Designing a nanobody against TusB

The target is the bacterial sulfurtransferase TusB: MLHTVNKSPTESDKLETCLRFTQAGHAVLLIENAVYAALAESAMAGQWPDKSSGITVYVLTPDLAARGLLGRDLHPDIRQIDYPGFVRLVTENDVVQSW

The starting nanobody, numbered sequentially along its chain, is: QVQLVESGGGLVQPGGSLRLSCAASGFTFSDYFMNWYRQVPGQGLEWVTSILTDGTTYYADSVKGRFTVSRDNPKSTVSLQMNSLKPEDTGVYYCMALNYSPPSDKHWGQGTQVTVSS

Folding the sequences together gives this model.
Amino acid sequence: MLHTVNKSPTESDKLETCLRFTQAGHAVLLIENAVYAALAESAMAGQWPDKSSGITVYVLTPDLAARGLLGRDLHPDIRQIDYPGFVRLVTENDVVQSW
Amino acid sequence: QVQLVESGGGLVQPGGSLRLSCAASGFTFSDYFMNWYRQVPGQGLEWVTSILTDGTTYYADSVKGRFTVSRDNPKSTVSLQMNSLKPEDTGVYYCMALNYSPPSDKHWGQGTQVTVSS
Repeated sequence: MLHTVNKSPTESDKLETCLRFTQAGHAVLLIENAVYAALAESAMAGQWPDKSSGITVYVLTPDLAARGLLGRDLHPDIRQIDYPGFVRLVTENDVVQSW
Repeated sequence: QVQLVESGGGLVQPGGSLRLSCAASGFTFSDYFMNWYRQVPGQGLEWVTSILTDGTTYYADSVKGRFTVSRDNPKSTVSLQMNSLKPEDTGVYYCMALNYSPPSDKHWGQGTQVTVSS
């Protein structure tokens, strides 16, 4: 199952709510303004799933670039993906929940 | 209702060319990433190419330099020009439409058969 979030934590509680519904084998993808949550200094500190959870968190690199965030420190467990990676991720998950 | 209809498949000799087309309806075509996938016999579904809303294109390594994707937003069509075809290109080619945000909706066509054989 893939979860997508497009709003920053300052805009809504959608990311926080999304993380409560994640389970092992789920993926989370940050797009648009939600990419701000991927910054190491974001208010999400301590709220991300750990490496043993079986939950994978992605951030879309083009959306980081569009906001001038390339080169900024990200949370170490968040993986960057490009547009082809985005298309494959959405295709590989039968269920996609947008928050 | 959303529809994607592929056409242009057929039988062609190695080294030949085909042009596939995908006609879309039931959604705002210019807002969607358009994609080609293929089902190759004995393999899973394989991503071939994508064309973004701004016209940016991406290709699988196996088709770079031989295939060209294009879109015509006024006509709601995406096309795949396939040159220098090889037997390993044989398969059912599917058009897929994907909204970038929200990406909860994936729309697939019915597929068109491409056969590359002597």

All structures here are computed, and every statement about binding comes from a prediction of interface quality rather than a measurement.

1. What does Y100W do in the binder's CDR3? Result: It is predicted to diminish binding sharply. The original tyrosine lies against target residues I31, E32, L60, Y83 and F86 and hydrogen-bonds to the target's D63. With tryptophan, the model finds no reliable placement for the nanobody. The larger ring may not fit these surroundings as they stand, and the starting design remains the incumbent.

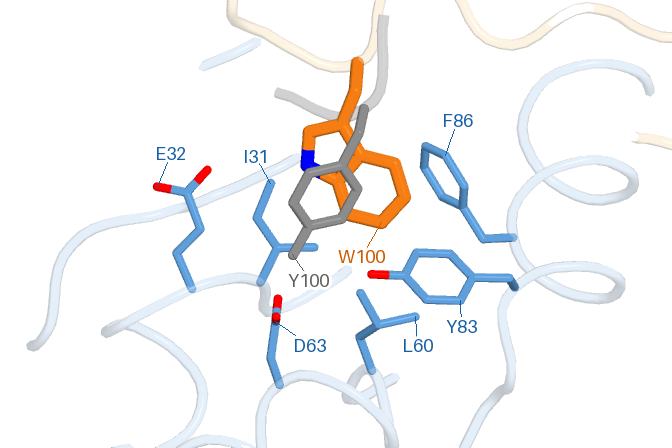
Y100W near target residues I31, E32, L60, D63, Y83 and F86, with the old side chain in gray, the new one in orange and the target's residues in blue. These views use one predicted model apiece and draw its polar contacts as dashes; the text goes by what most predictions agree on, which may be fewer bonds.

2. How does the CDR3 pair S101T/P103K fare? Result: Predicted binding is greatly diminished. In the incumbent, S101 hydrogen-bonds to the target's E32, and P103 rests on the target's T4 and F86. The variant has no trustworthy docked structure. Burying a charged lysine where proline sat could be costly, but the two mutations arrive together, so neither can be singled out.

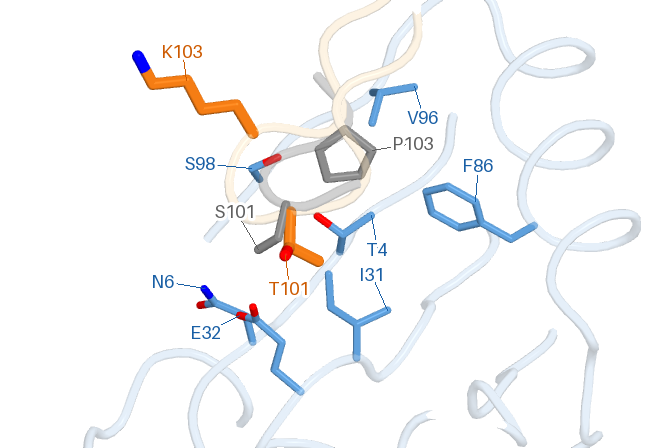
S101T/P103K laid onto the earlier design's pose, near target residues T4, E32 and F86.

3. What about Y58I in CDR2? Result: This mutation is predicted to diminish binding. Tyrosine touches both Y83 and P84 of the target, whereas isoleucine reaches only P84. The binder's framework also loses contacts: Y37 with target V87, W47 with target P84 and W108 with target T91. The broad ring probably helps seat this whole face of the nanobody.

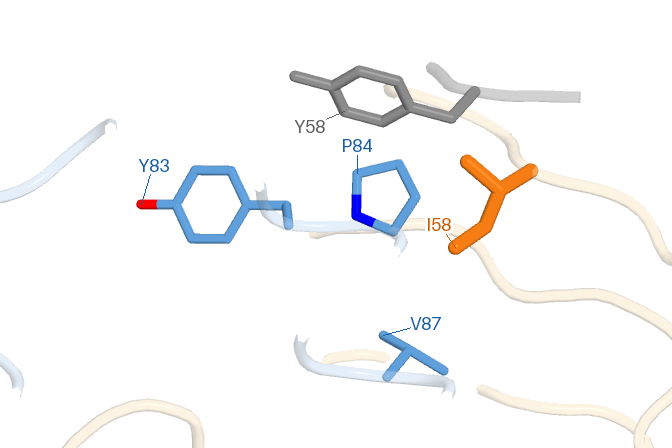
Y58I beside target residues Y83, P84 and V87.

4. What happens with S104K in CDR3? Result: Predicted binding is essentially unchanged. Serine only grazes the target's V96 and S98, and lysine only grazes V96. With little to lose or gain here in this design, the incumbent stays.

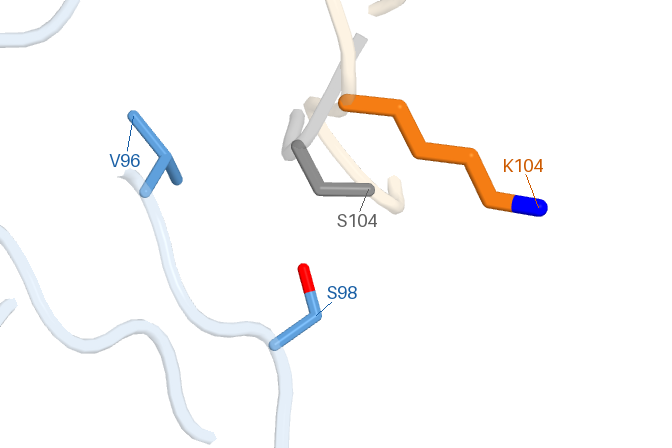
S104K near target residues V96 and S98.

5. How does K106H, further along CDR3, compare? Result: It is predicted to boost binding. Lysine touches the target's V90 and hydrogen-bonds to the backbone of V90 and N93. Histidine gives up those bonds but nestles against both V90 and V96, and a compact ring plausibly suits these valines better than a flexible, charged chain. Nearby, binder P103 gains contact with target I31, and binder S104 now hydrogen-bonds to target S98 through both backbone and side chain. This variant becomes the incumbent.

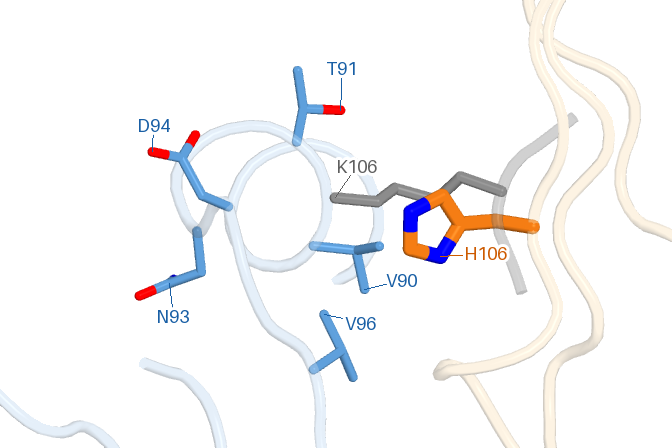
K106H among target residues V90, N93 and V96.

6. What is the effect of P103F? Result: The prediction is for greatly diminished binding. Proline now tucks against the target's T4, I31 and F86, while the phenylalanine variant cannot be docked with confidence. Although the patch is largely nonpolar, phenylalanine may be too bulky for it, and the mutation also removes proline's restraint on the loop.

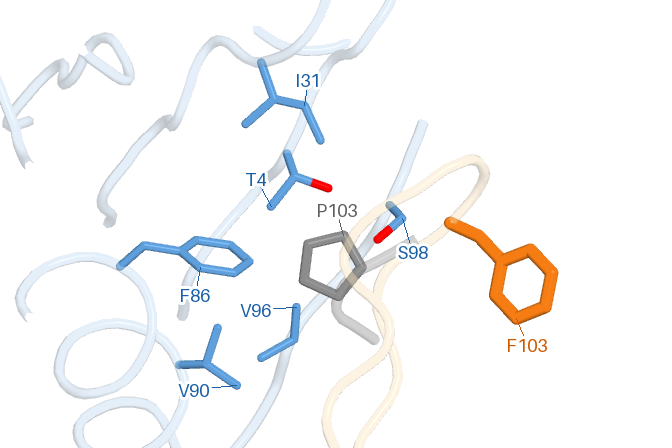
P103F laid onto the earlier design's pose, near target residues T4, I31 and F86.

7. What does F33N do in CDR1? Result: Binding is predicted to diminish steeply. Phenylalanine meets the target's Y83 and F86, making an aromatic cluster, and with asparagine no dependable pose emerges. In this design, a small polar side chain probably leaves that cluster underfilled.

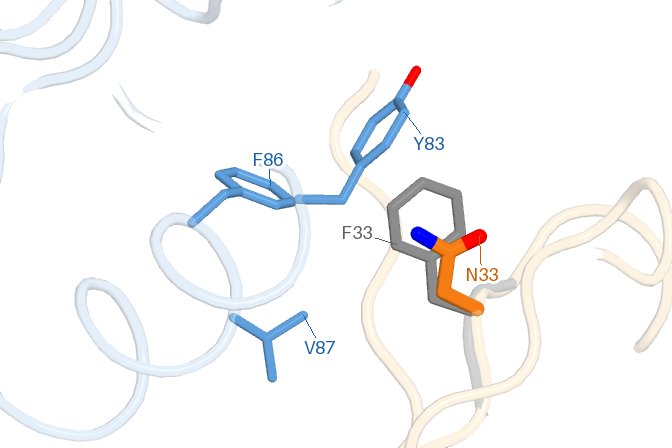
F33N laid onto the earlier design's pose, beside target residues Y83, F86 and V87.

8. How does P103A fare? Result: Alanine is predicted to diminish binding. It keeps proline's contact with the target's F86 but loses T4 and I31. Its backbone makes a hydrogen bond to target S98, while the side chain of binder S104 loses its own bond to that residue. Alanine appears to fit the site without filling it.

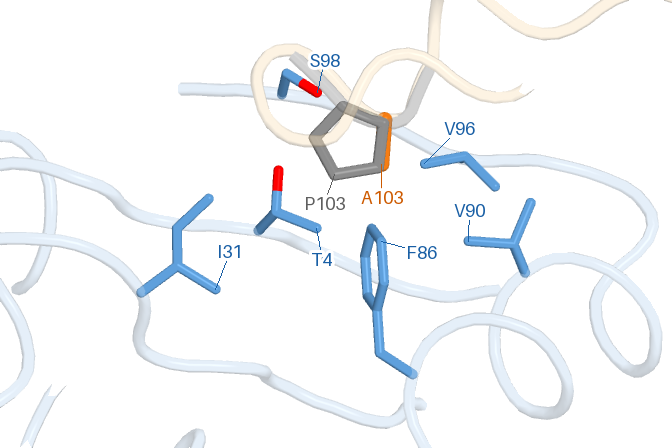
P103A near target residues T4, I31, F86 and S98.

9. What follows from S50K in CDR2? Result: Predicted binding is heavily diminished. Serine makes only glancing contact with the target's V87, yet the lysine variant yields no credible complex. A small residue with little contact can still occupy a tight space, and a long, charged chain probably has nowhere to go beside this nonpolar surface.

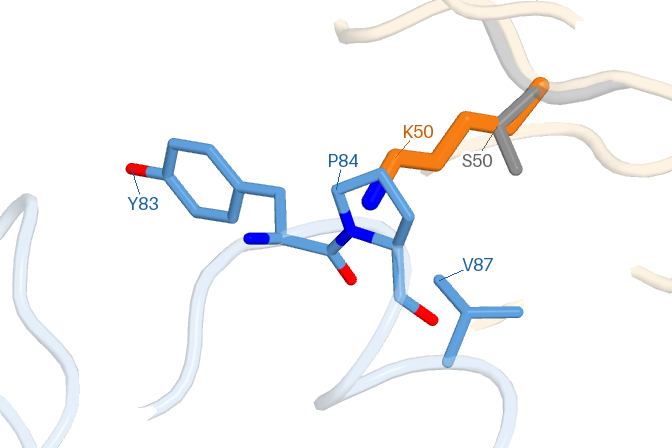
S50K laid onto the earlier design's pose, near target residues Y83, P84 and V87.

10. What does S104K do with H106 in place? Result: Here it is predicted to diminish binding sharply. In this incumbent, serine leans on the target's V96 and hydrogen-bonds to S98 through its backbone and hydroxyl. With lysine, the docking becomes uncertain. The same mutation was neutral in variant 4, when serine was barely engaged, so its cost seems to depend on how closely the loop lies against the target.

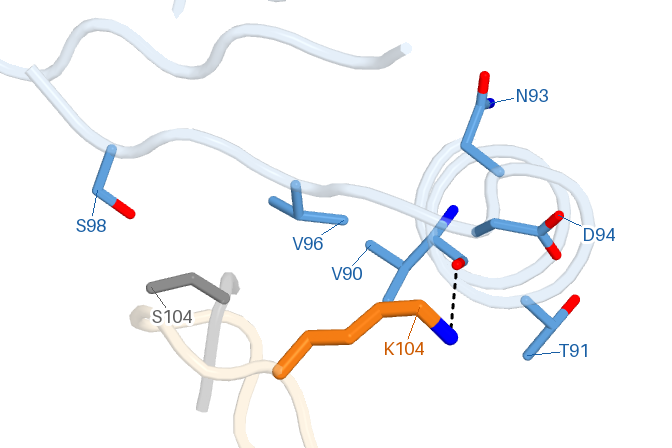
S104K with target residues V90, V96 and S98.

11. And P103S? Result: Serine is predicted to diminish binding greatly. It loses proline's contacts with the target's T4, I31 and F86 and merely brushes S98. Binder S104 picks up a hydrogen bond to target T4, but both S104 and H106 come away from target V96. Taken with the phenylalanine and alanine variants, this suggests that proline supplies both a nonpolar surface of suitable size and a useful loop shape.

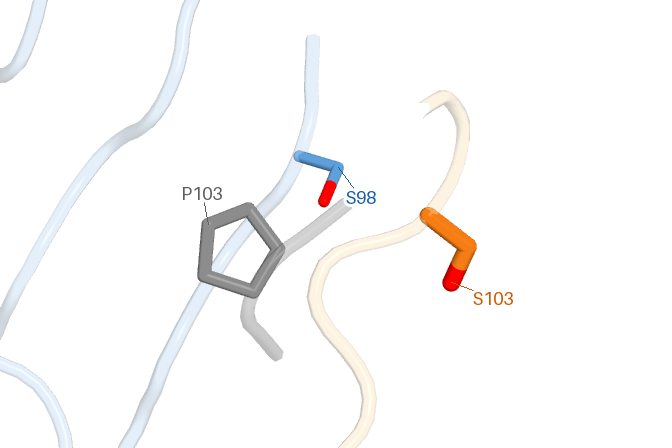
P103S near target residue S98, with the old binder laid onto the new pose.

12. What about the neighboring proline, with P102R? Result: A large boost to binding is predicted. Proline hardly reaches the target's S98, whereas arginine lies against it. Binder S104 gains contact with target Q97, and binder S101 hydrogen-bonds to target N6 through its backbone instead of its side chain. No salt bridge appears, so the gain may come from closer packing or a less constrained backbone. P102R joins K106H in the incumbent.

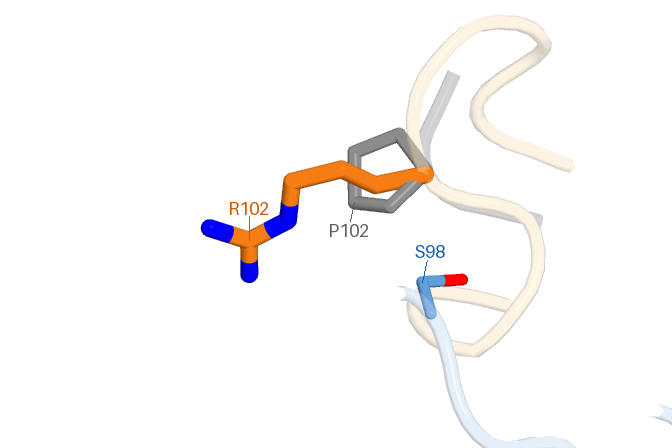
P102R beside target residue S98.

13. How does Y100W fare in a binder carrying R102 and H106? Result: It is predicted to diminish binding. Tyrosine contacts the target's E32, L60, Y83 and F86 and hydrogen-bonds to D63, but tryptophan keeps only the E32 contact. Binder S101 regains a side-chain bond to target N6, apparently too little to compensate. The larger ring seems unable to settle into the site with its present neighbors.

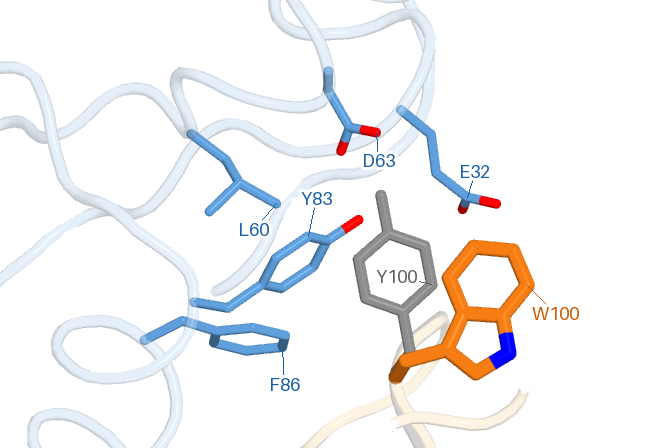
Y100W among target residues E32, L60, D63, Y83 and F86.

14. What does L52A do in CDR2? Result: Predicted binding diminishes markedly. Leucine and alanine both touch the target's Y83, though alanine offers much less surface. Elsewhere, binder Y37 loses a hydrogen bond to the backbone of target V87, and binder S101 loses its backbone bond to target N6. Leucine's bulk may help hold the nanobody at an angle that supports these distant contacts.

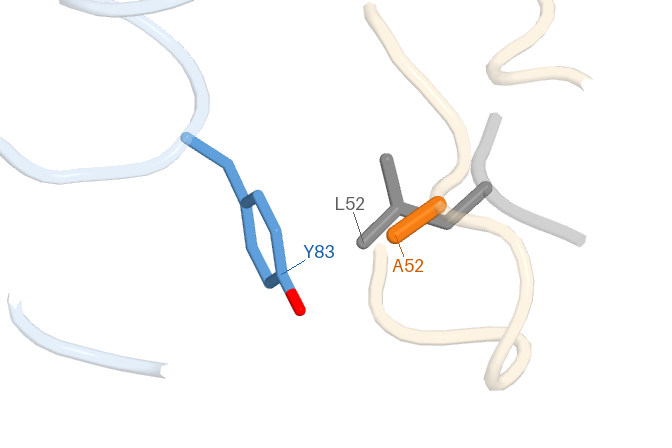
L52A beside target residue Y83.

15. How does Y58L compare with the incumbent? Result: It is predicted to diminish binding substantially. Like tyrosine, leucine touches the target's Y83 and P84, so the contacts at this position do not explain the drop. The losses lie elsewhere: binder N35 and L98 part from target V87, and binder W47 from target R88. As with isoleucine, removing the ring seems to unsettle the surrounding interface.

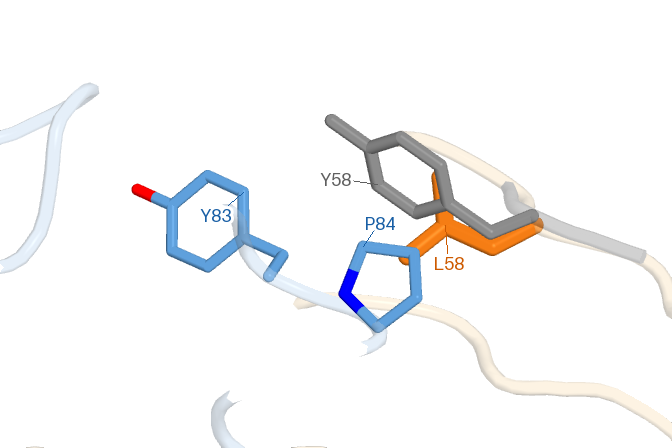
Y58L next to target residues Y83 and P84.

16. What happens when F33N/Y100W are made together? Result: The pair is predicted to boost binding. N33 keeps phenylalanine's contact with the target's Y83 but gives up F86. W100 holds tyrosine's contacts with target E32, L60, Y83 and F86, hydrogen-bonds to D63, and adds packing against P62 and D63. Binder N35 gains a hydrogen bond to target Y83, binder S50 meets that same ring, and binder M96 reaches target V87, although binder S101 loses its backbone bond to target N6. Y100W alone was unfavorable on this same incumbent, and F33N alone on an earlier one. The likely explanation is that shrinking position 33 makes room for tryptophan, which in turn fills the vacated space. Both mutations are carried forward.

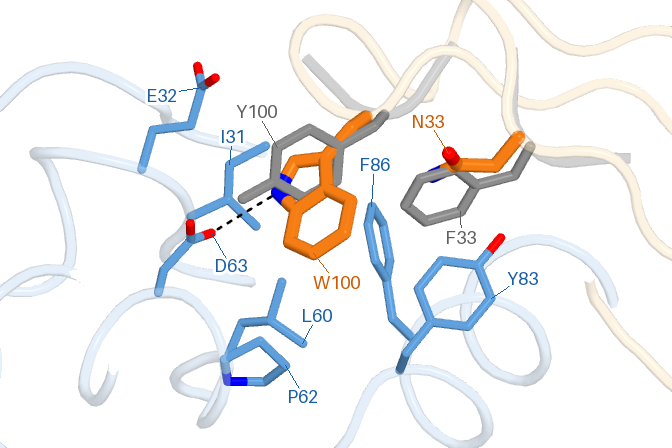
F33N/Y100W among target residues E32, L60, P62, D63, Y83 and F86.

17. What is the effect of Y58V? Result: Binding is predicted to be greatly diminished. Tyrosine still spans the target's Y83 and P84, and the valine variant has no convincing pose. Isoleucine, leucine and valine all fall short here, which suggests that the site needs tyrosine's reach or flat ring, beyond simple hydrophobicity.

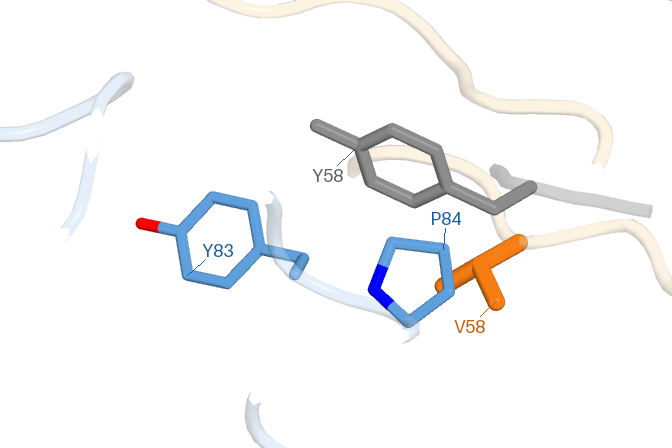
Y58V beside target residues Y83 and P84.

18. What does R102T do? Result: Predicted binding holds about steady. Threonine rests against the target's S98 just as arginine does, so arginine's charge and length appear dispensable. The earlier gain may owe more to replacing proline with a residue that can settle there. The incumbent keeps R102.

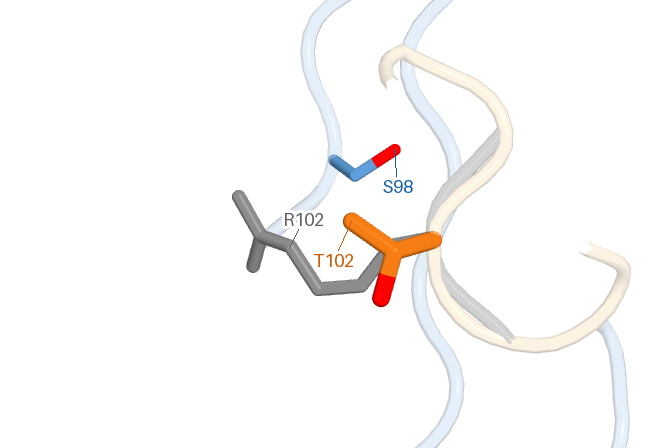
R102T next to target residue S98.

The best design is variant 16, which carries F33N/Y100W/P102R/K106H. It has a confidently modelled interface and is predicted to bind far better than the starting nanobody.

Its sequence is: QVQLVESGGGLVQPGGSLRLSCAASGFTFSDYNMNWYRQVPGQGLEWVTSILTDGTTYYADSVKGRFTVSRDNPKSTVSLQMNSLKPEDTGVYYCMALNWSRPSDHHWGQGTQVTVSS

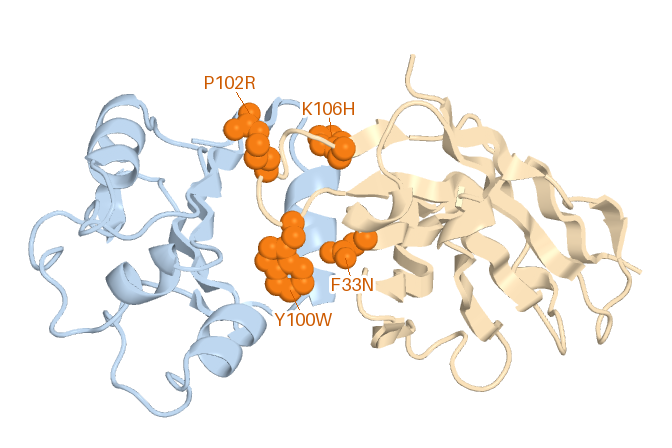
The final complex, with the target in pale blue, the binder in pale orange and the side chains that differ from the start as orange spheres.

What does TusB want from a binder? The predictions favor broad, mostly nonpolar coverage of the target's helical face at Y83, P84, F86, V87, V90 and T91. The binder supplies it with tyrosine at 58 and leucine at 52, supported by L98 and the framework aromatics Y37, W47 and W108. Beside that face, they favor an aromatic residue at binder position 100 that lies against target L60 and F86 and hydrogen-bonds to D63. Tryptophan does best there, but only when paired with the smaller asparagine at 33.

Along the target's strand at V96 and S98, the predictions favor a closely fitted CDR3: arginine or threonine at 102, proline at 103, serine at 104 for its hydrogen bonds, and histidine at 106 against the valines. They disfavor aliphatic replacements for Y58, trimming L52 to alanine, replacing P103, and lysine at 50 or, once the loop is seated, at 104. They also disfavor making either F33N or Y100W without the other.